A phenylalanine sits in a loop among acidic and polar neighbours on the target, a bacterial cold-shock protein. The binder is an antibody Fv. Every structure and effect on binding here is computed, not measured.

Target: MATGTVKFFNDQKGFGFIKPEDGSNDVFVHRSNIETADQTLFDNQRVEFELGEGRKGPEAKNVRPL

Starting design: VH: EVKLVESGGGLVKPGGSLKLSCAASGFTFSDYNMSWVRQTPEKRLEWVATINYDGSKIYSLDSVKGRFTFFRDNARNTLYLQMSSLRSEDTAMYFCSRKDPGIGLAYWGQGTLVTVSS VL: DVLMTQTPLSLPVGLGDQASISCRSSQSLSASEGNYRLEWYLQKPGQSPKLLIYKGSNRASGVPDRFSGSGSGTDFTLKISRVEAEDLGVYYCFQTLRRLATFGGGTKLEIK

In silico complex, binder last:
């Protein structure tokens, strides 16, 4: 369970990056891991997430707005 | 151009089952998340579920979990809702809608009526 | 769950009048500063709902500029500057920020 701020999210391509609050490296997020009815995120949105592994490296899982 | 047509509604007794379909045309169906929204006889709108573009993630009302199954067939441009264990409170006009990213529910079908009555 | 409360439930107006419809949410709908996950829909008699406003204030494609949305946080307003006969129907607010999306109870705009 980590928290962070959405750096950006590209609605068309369905992905973005989260800047973790603890100062660690930015984390990739795909829309399939966004737990909202809208399945999207917005720049500067505060979120909680689980750090996991995706095919291309670290990936945010179970992303929820705060 | 964008067209959504729901079908499969009808009259069923409590505990019964129905399968709703939503035929899509005029856009690349597999690019879009789709939603089911229902309208009760009292004219209240309720969001029921959203299924993502490839069908791998589904978010739905807690009250329908375990009773409603949501899926899509992208090869046939069709969205499905399999309902079971139907209750009187499931009586509604059921709409499918296309979610436009960053915008909302921009396109709706005409709806299909489900009536659950003894 | 986010409770969405619309007022009034019924709004009788004369053609050409201004109309104002309120939507209050039990939780903030701010995704980030200036970015609100609040939409307005109109359902005309015998029709499906149609998107009017998204992100609190942005008009959807084809929506006349007499419709305007405003507000922030938990309080949102839809205004119609000069009501026309084609504007009659039921207006719903809708939020998608949280896990479960929710509609307001609706406001019926009708002729005096």

H: and L: mark the binder's heavy and light chains, each numbered sequentially, and residues without a prefix are the target's. Each design is built on the current lead, initially the starting design.

What does H:N52S/H:K57Y/L:S32Y do?

These changes lie in CDR-H2 and CDR-L1. The starting design cannot be placed reliably on the target, so its contacts are unknown. The new design comes out behind in the prediction, and its placement is also uncertain.

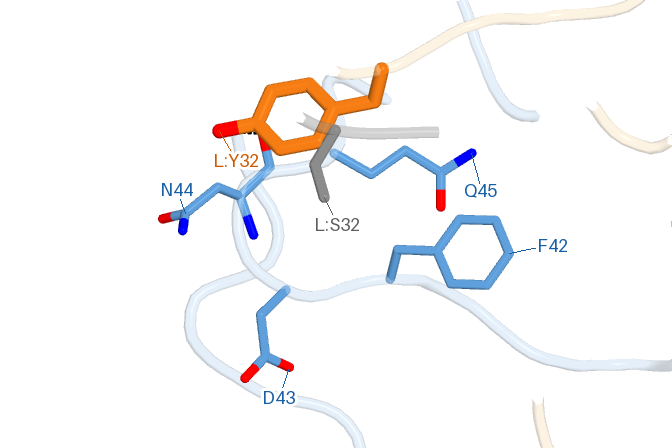
L:S32Y beside F42, D43, N44 and Q45, with the old side chain gray, the new one orange and target residues blue. Here and below, any dashes link polar atoms that lie close in one sampled model; the discussion ignores those that don't recur across predictions.

How does H:P101F/L:S32G/L:R37E fare?

It adds a ring to CDR-H3 and, in CDR-L1, removes a side chain and reverses a charge, all where contacts are unknown. This is predicted to diminish binding. No dependable pose emerges to explain why.

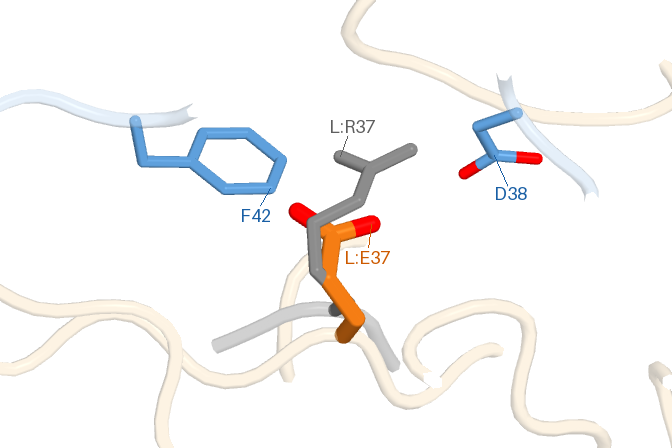
L:R37E with D38 and F42.

What about adding charges with H:P101R/L:S32D/L:A101D?

These replace neutral residues with no established partners in CDR-H3, CDR-L1 and CDR-L3. The design falls behind in the prediction, with its interface unresolved.

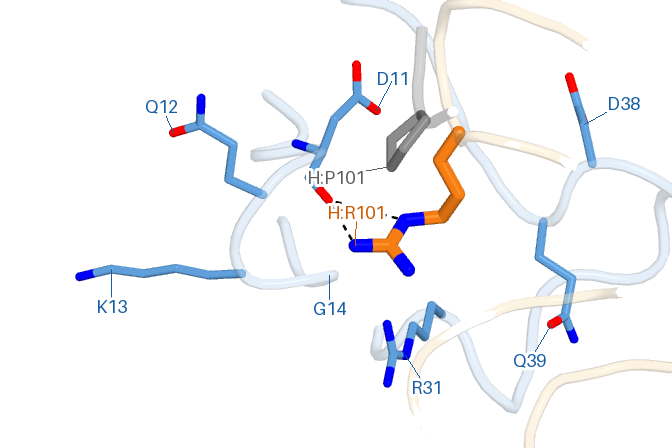
H:P101R with nearby D11, Q12, R31, D38 and Q39.

What do the bulkier residues of H:Y53W/L:A31H/L:A101M bring?

The outgoing CDR-H2 tyrosine and light-chain alanines have no trustworthy contacts. Enlarging them together is predicted to diminish binding, and the pose is too doubtful to suggest a cause.

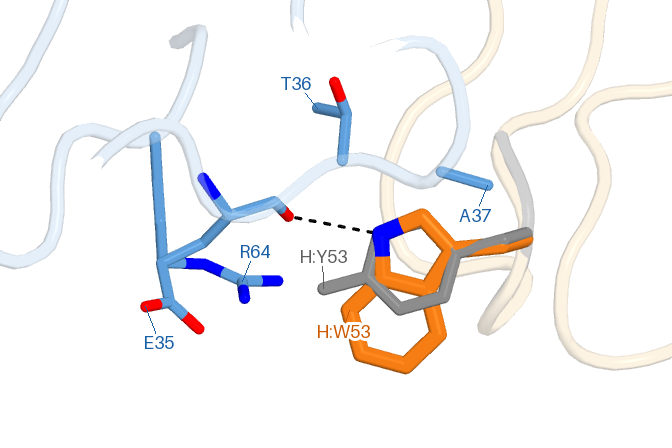
H:Y53W near E35, T36, A37 and R64, with the old binder laid onto the new pose.

Where does H:D31R/L:K55M/L:R99K land?

It alters charged residues in CDR-H1, CDR-L2 and CDR-L3 whose partners are unknown. In the prediction it lands behind the current lead, again without a settled placement.

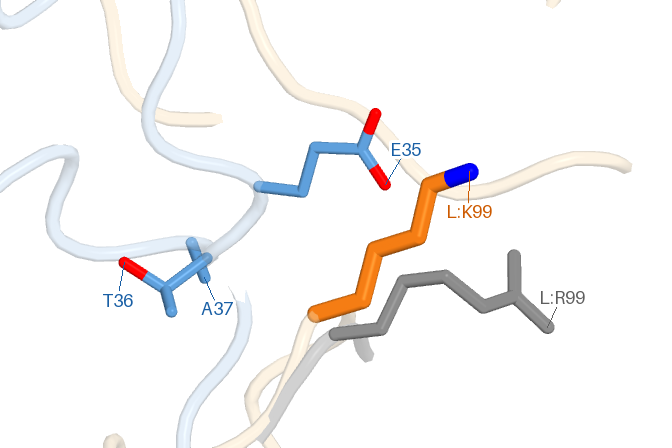
L:R99K beside E35, T36 and A37.

What follows from H:Y53F/H:G102L/L:S32K?

CDR-H2 loses a hydroxyl, CDR-H3 gains bulk and CDR-L1 gains a positive charge, with no earlier contacts to go on. The combination is predicted to diminish binding and yields no interpretable interface.

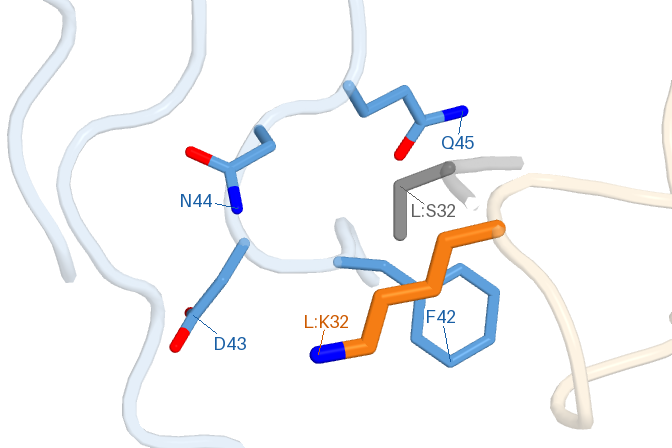
L:S32K with F42, D43, N44 and Q45.

How does H:Y59F/H:G104A/L:R37Y compare?

It removes a hydroxyl in CDR-H2, adds a methyl in CDR-H3 and trades a CDR-L1 charge for a ring, all at positions with unknown partners. The design comes out far ahead in the prediction and becomes the current lead.

A clear pose appears. L:Y37 nestles against T36, D38, F42, Q45 and P65, hydrogen-bonding to Q45 and the T40 backbone. H:F59 only grazes Q39, and H:A104 has no consistent partner. The tyrosine is the likeliest contributor, since a ring tipped with a hydroxyl suits this partly greasy, partly polar patch, but its effect is not isolated.

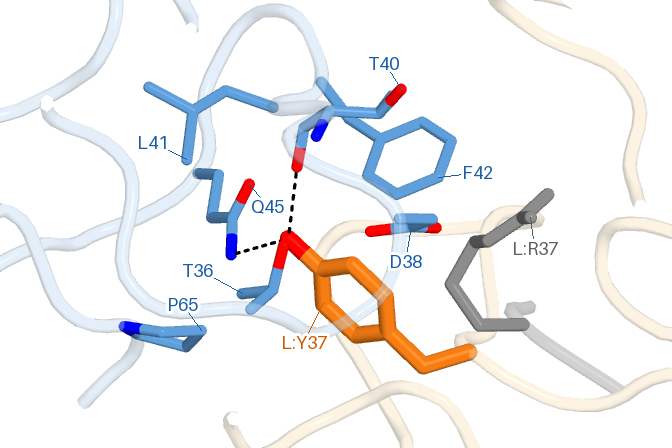
L:R37Y among T36, D38, T40, F42, Q45 and P65.

What happens with H:K57Q/H:G102R/L:R98I?

In the current lead, H:K57 hydrogen-bonds to N33 and the S32 backbone, H:G102 skims D11 and T40, and L:R98 bonds to the backbones of A37 and P65. The changes are predicted to diminish binding.

H:R102 forms salt bridges with D11 and D43, but L:K55 loses its own to D11. H:Q57 exchanges N33 for Q39, and L:I98 drops the P65 bond. The new arginine may compete with an existing interaction instead of adding to it.

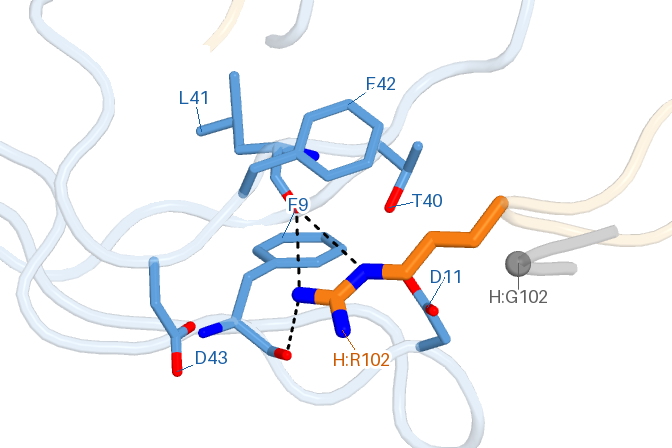
H:G102R with F9, D11, T40, L41, F42 and D43.

What is the effect of L:S32T/L:R99V/L:L100I?

L:S32 touches N44 and hydrogen-bonds to the D43 backbone, L:R99 makes a salt bridge with E35, and L:L100 has no lasting target contact. This set is predicted to boost binding and is carried forward.

L:T32 now rests against Q45, L:V99 meets E35 without the charge pairing, and L:I100 stays out of contact. The new side chains are all beta-branched and may steady their loops enough to outweigh the lost polar bonds.

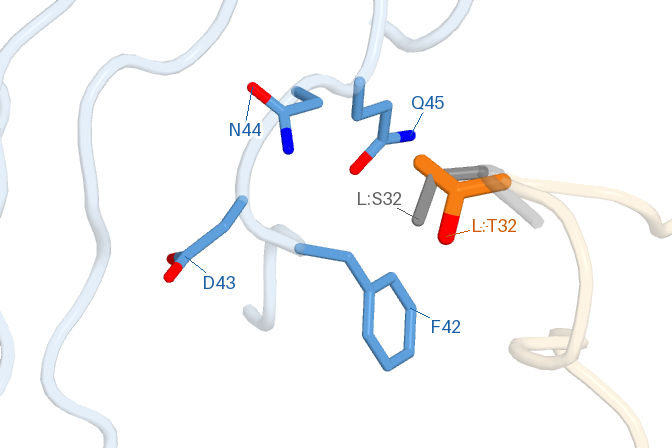
L:S32T beside F42, D43, N44 and Q45.

What if CDR-H2 takes H:N52L/H:Y53T/H:K57N?

H:N52 hydrogen-bonds to Q39, H:Y53 lies against H30 and R31, and H:K57 bonds to S32 and N33. The prediction puts this design behind. H:L52 touches Q39 without a hydrogen bond, while H:T53 and H:N57 lose hold of the target, probably because they are too short to reach its small helix.

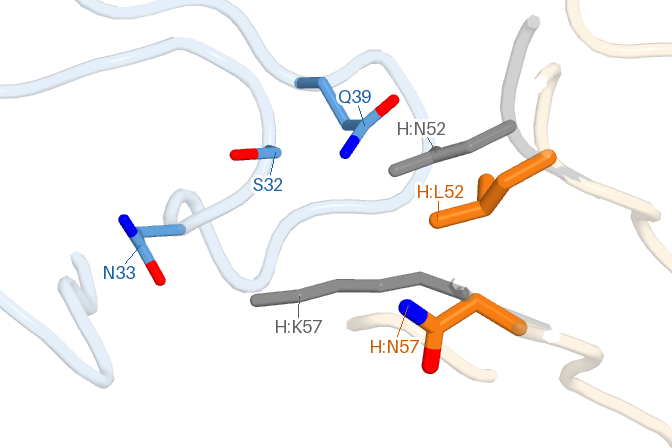
H:K57N/H:N52L with S32, N33 and Q39.

How does H:F59Y/H:K99G/L:N58K turn out?

H:F59 brushes Q39, H:K99 in CDR-H3 leans on D38, and L:N58 in CDR-L2 has no regular partner. The design comes out ahead in the prediction and takes over as the current lead.

The restored H:Y59 just reaches E35, and neither H:G99 nor L:K58 engages the target. However, H:A104 now settles against A37 and D38, and H:P101 against Q12. Removing the lysine side chain may let CDR-H3 sit closer, though the other changes could contribute.

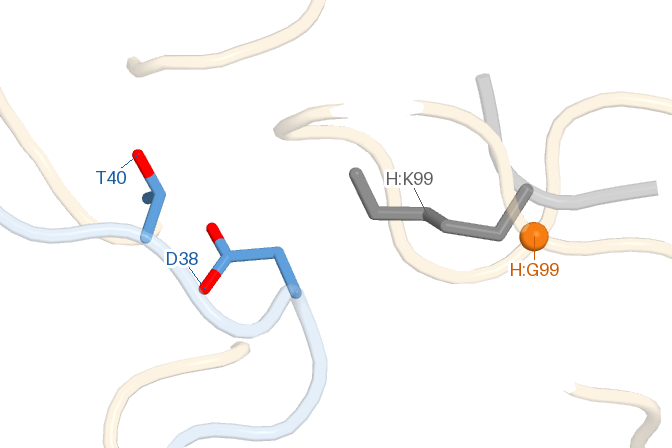
H:K99G near D38 and T40.

What comes of H:N52R/H:I103L/L:K55G?

H:N52 bonds to Q39, H:I103 lightly touches D38, and L:K55 pairs with D11 while lying against F42. These changes are predicted to diminish binding.

H:L103 remains marginal, and L:G55 loses both partners. H:R52 switches to S32, and its neighbour H:Y53 leaves H30 and R31. New contacts from CDR-H3 and CDR-L3 apparently cannot make up for these losses.

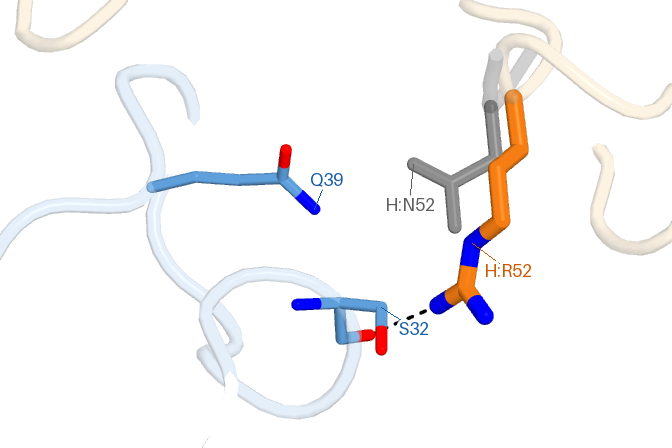
H:N52R with S32 and Q39.

Where does H:A104V/L:Y37L/L:T96V stand?

H:A104 and the CDR-L3 residue L:T96 both lie against A37 and D38, with L:T96 hydrogen-bonding to D38 and the A37 backbone. L:Y37 fills the patch around F42, bonding to T40 and Q45. In the prediction, the design stands behind the current lead.

Both valines keep their packing, but L:V96 lacks the D38 bond, and L:L37 makes only glancing contacts. Losing the ring and the hydroxyls is the likely cost.

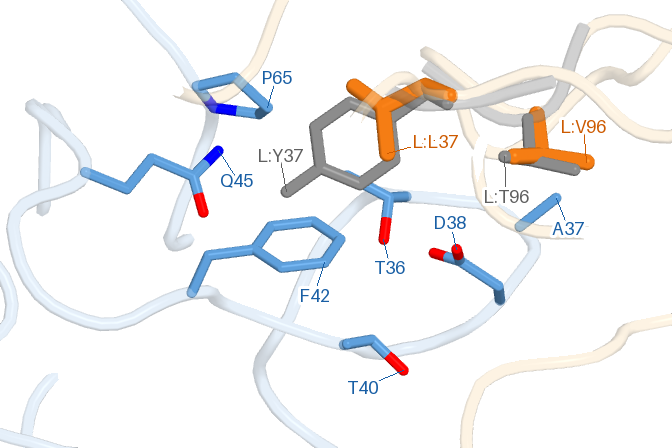
L:Y37L/L:T96V with A37, D38, T40, F42, Q45 and P65.

What if CDR-L1 carries L:A31M/L:Y36R/L:Y37W?

L:A31 sits against F42 and Q45, L:Y36 grazes F42, and L:Y37 combines broad packing with bonds to T40 and Q45. The design comes out behind in the prediction.

L:W37 retains the T40 backbone bond but loses the Q45 bond and the packing against D38 and T40. L:M31 leaves F42, L:T32 leaves Q45, and L:R36 stays peripheral. The patch seems to need more than just an aromatic ring.

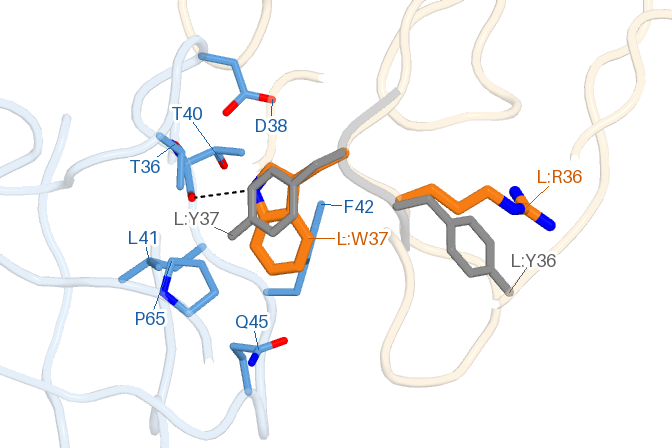
L:Y37W/L:Y36R among T36, D38, T40, F42, Q45 and P65.

What does H:P101G/L:T32S/L:V99R do?

H:P101 contacts D11 and Q12, L:T32 contacts Q45, and L:V99 contacts E35 and T36. Removing the proline while restoring these original light-chain residues is predicted to diminish binding.

L:R99 gains bonds to the E35 and T36 backbones, but H:G101 and L:S32 make only faint contact. Lost packing and a floppier CDR-H3 may outweigh the added bonds.

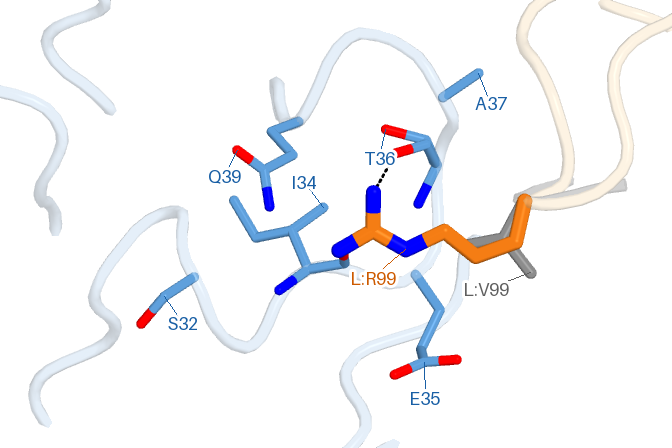
L:V99R with S32, I34, E35, T36, A37 and Q39.

How does H:N33D/L:Y36N/L:R98Y fare?

H:N33 in CDR-H1 hydrogen-bonds to Q39, L:Y36 skims F42, and L:R98 bonds backbone to backbone with A37. The design comes out about level in the prediction, so the current lead stays.

All those contacts survive, and H:D33 adds a salt bridge to R31 with no evident net benefit. The light-chain positions may be tolerant because one is peripheral and the other bonds through its main chain.

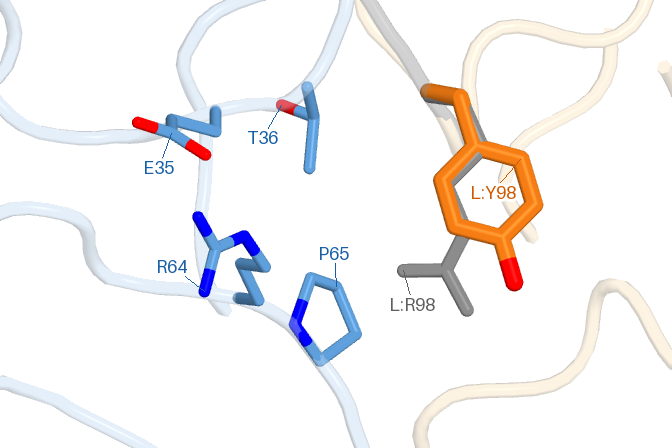
L:R98Y beside E35, T36, R64 and P65.

What about L:Y37V/L:T96I/L:L97P?

L:Y37 occupies the patch around F42 and Q45, L:T96 holds A37 and D38, and L:L97 rests on P65. This design falls far behind in the prediction.

L:V37 keeps only F42, while L:I96 and L:P97 scarcely reach their former partners. The pose shifts: H:N33 finds the backbone from I34 to T36, and H:D31 and H:Y53 lose R31. Disrupting these neighbouring light-chain contacts together probably removes what fixes the antibody's orientation.

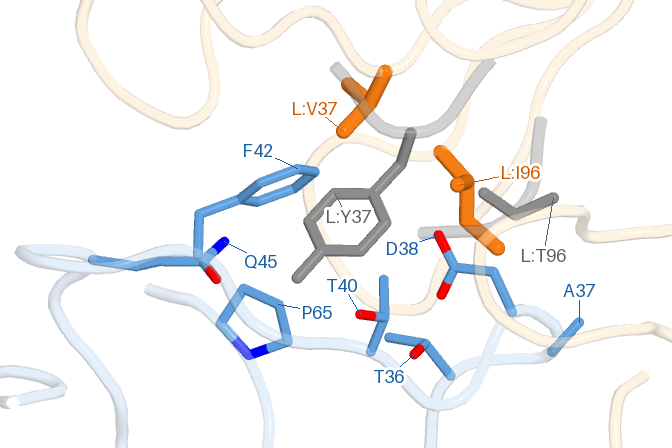
L:Y37V/L:T96I with A37, D38, T40, F42, Q45 and P65.

What results from H:Y53T/L:Y36F/L:T96L?

H:Y53 lies against H30 and R31, L:Y36 brushes F42, and L:T96 bonds to A37 and D38. The changes are predicted to diminish binding.

H:T53 and L:F36 have no stable contact. L:L96 keeps the A37 backbone bond but not the D38 bond, while H:A104 loses both residues and H:D31 loses R31. The missing ring and threonine hydroxyl are plausible causes, though their effects cannot be separated.

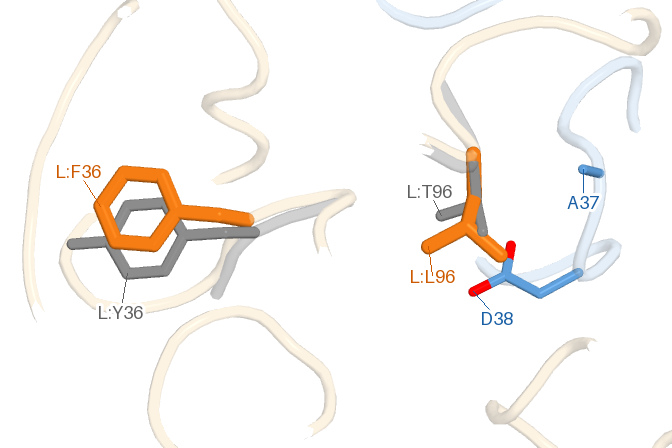
L:T96L/L:Y36F with A37 and D38.

Which design is best overall?

The current lead, carrying H:K99G/H:G104A/L:S32T/L:R37Y/L:N58K/L:R99V/L:L100I, comes out far ahead of the start in the prediction and has a confidently modelled interface.

Final design: VH: EVKLVESGGGLVKPGGSLKLSCAASGFTFSDYNMSWVRQTPEKRLEWVATINYDGSKIYSLDSVKGRFTFFRDNARNTLYLQMSSLRSEDTAMYFCSRGDPGIALAYWGQGTLVTVSS VL: DVLMTQTPLSLPVGLGDQASISCRSSQSLSATEGNYYLEWYLQKPGQSPKLLIYKGSKRASGVPDRFSGSGSGTDFTLKISRVEAEDLGVYYCFQTLRVIATFGGGTKLEIK

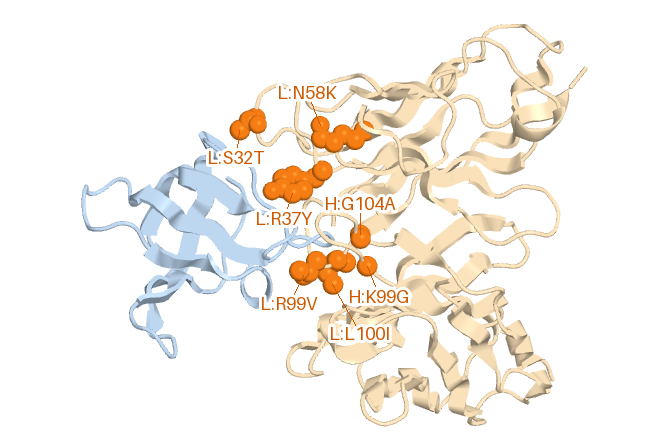
The whole final complex, with the target pale blue, the binder pale orange and side chains that differ from the start as orange spheres.

What does this target want from a binder?

The predictions favor a close fit around the stretch from E35 to Q45, although grouped changes make each residue's role an inference. At the centre, they favor tyrosine at L:37, with its ring against F42 and P65 and hydrogen bonds to T40 and Q45, and threonine at L:96, bonding to A37 and D38. Compact residues at L:31, L:32, L:99, H:99 and H:104 accompany that fit, with L:L97 against P65 and H:P101 against D11 and Q12.

Around this core, they favor a lysine at L:55 for D11, an aromatic ring at H:53 for H30 and R31, a long hydrogen-bond donor at H:57 for S32 and N33, and small polar partners for Q39 at H:33 and H:52. They disfavor designs that put aliphatic residues at L:37 or L:96, enlarge L:37 to tryptophan, shorten the CDR-H2 side chains that reach the helix, or gain new polar bonds at the expense of established contacts.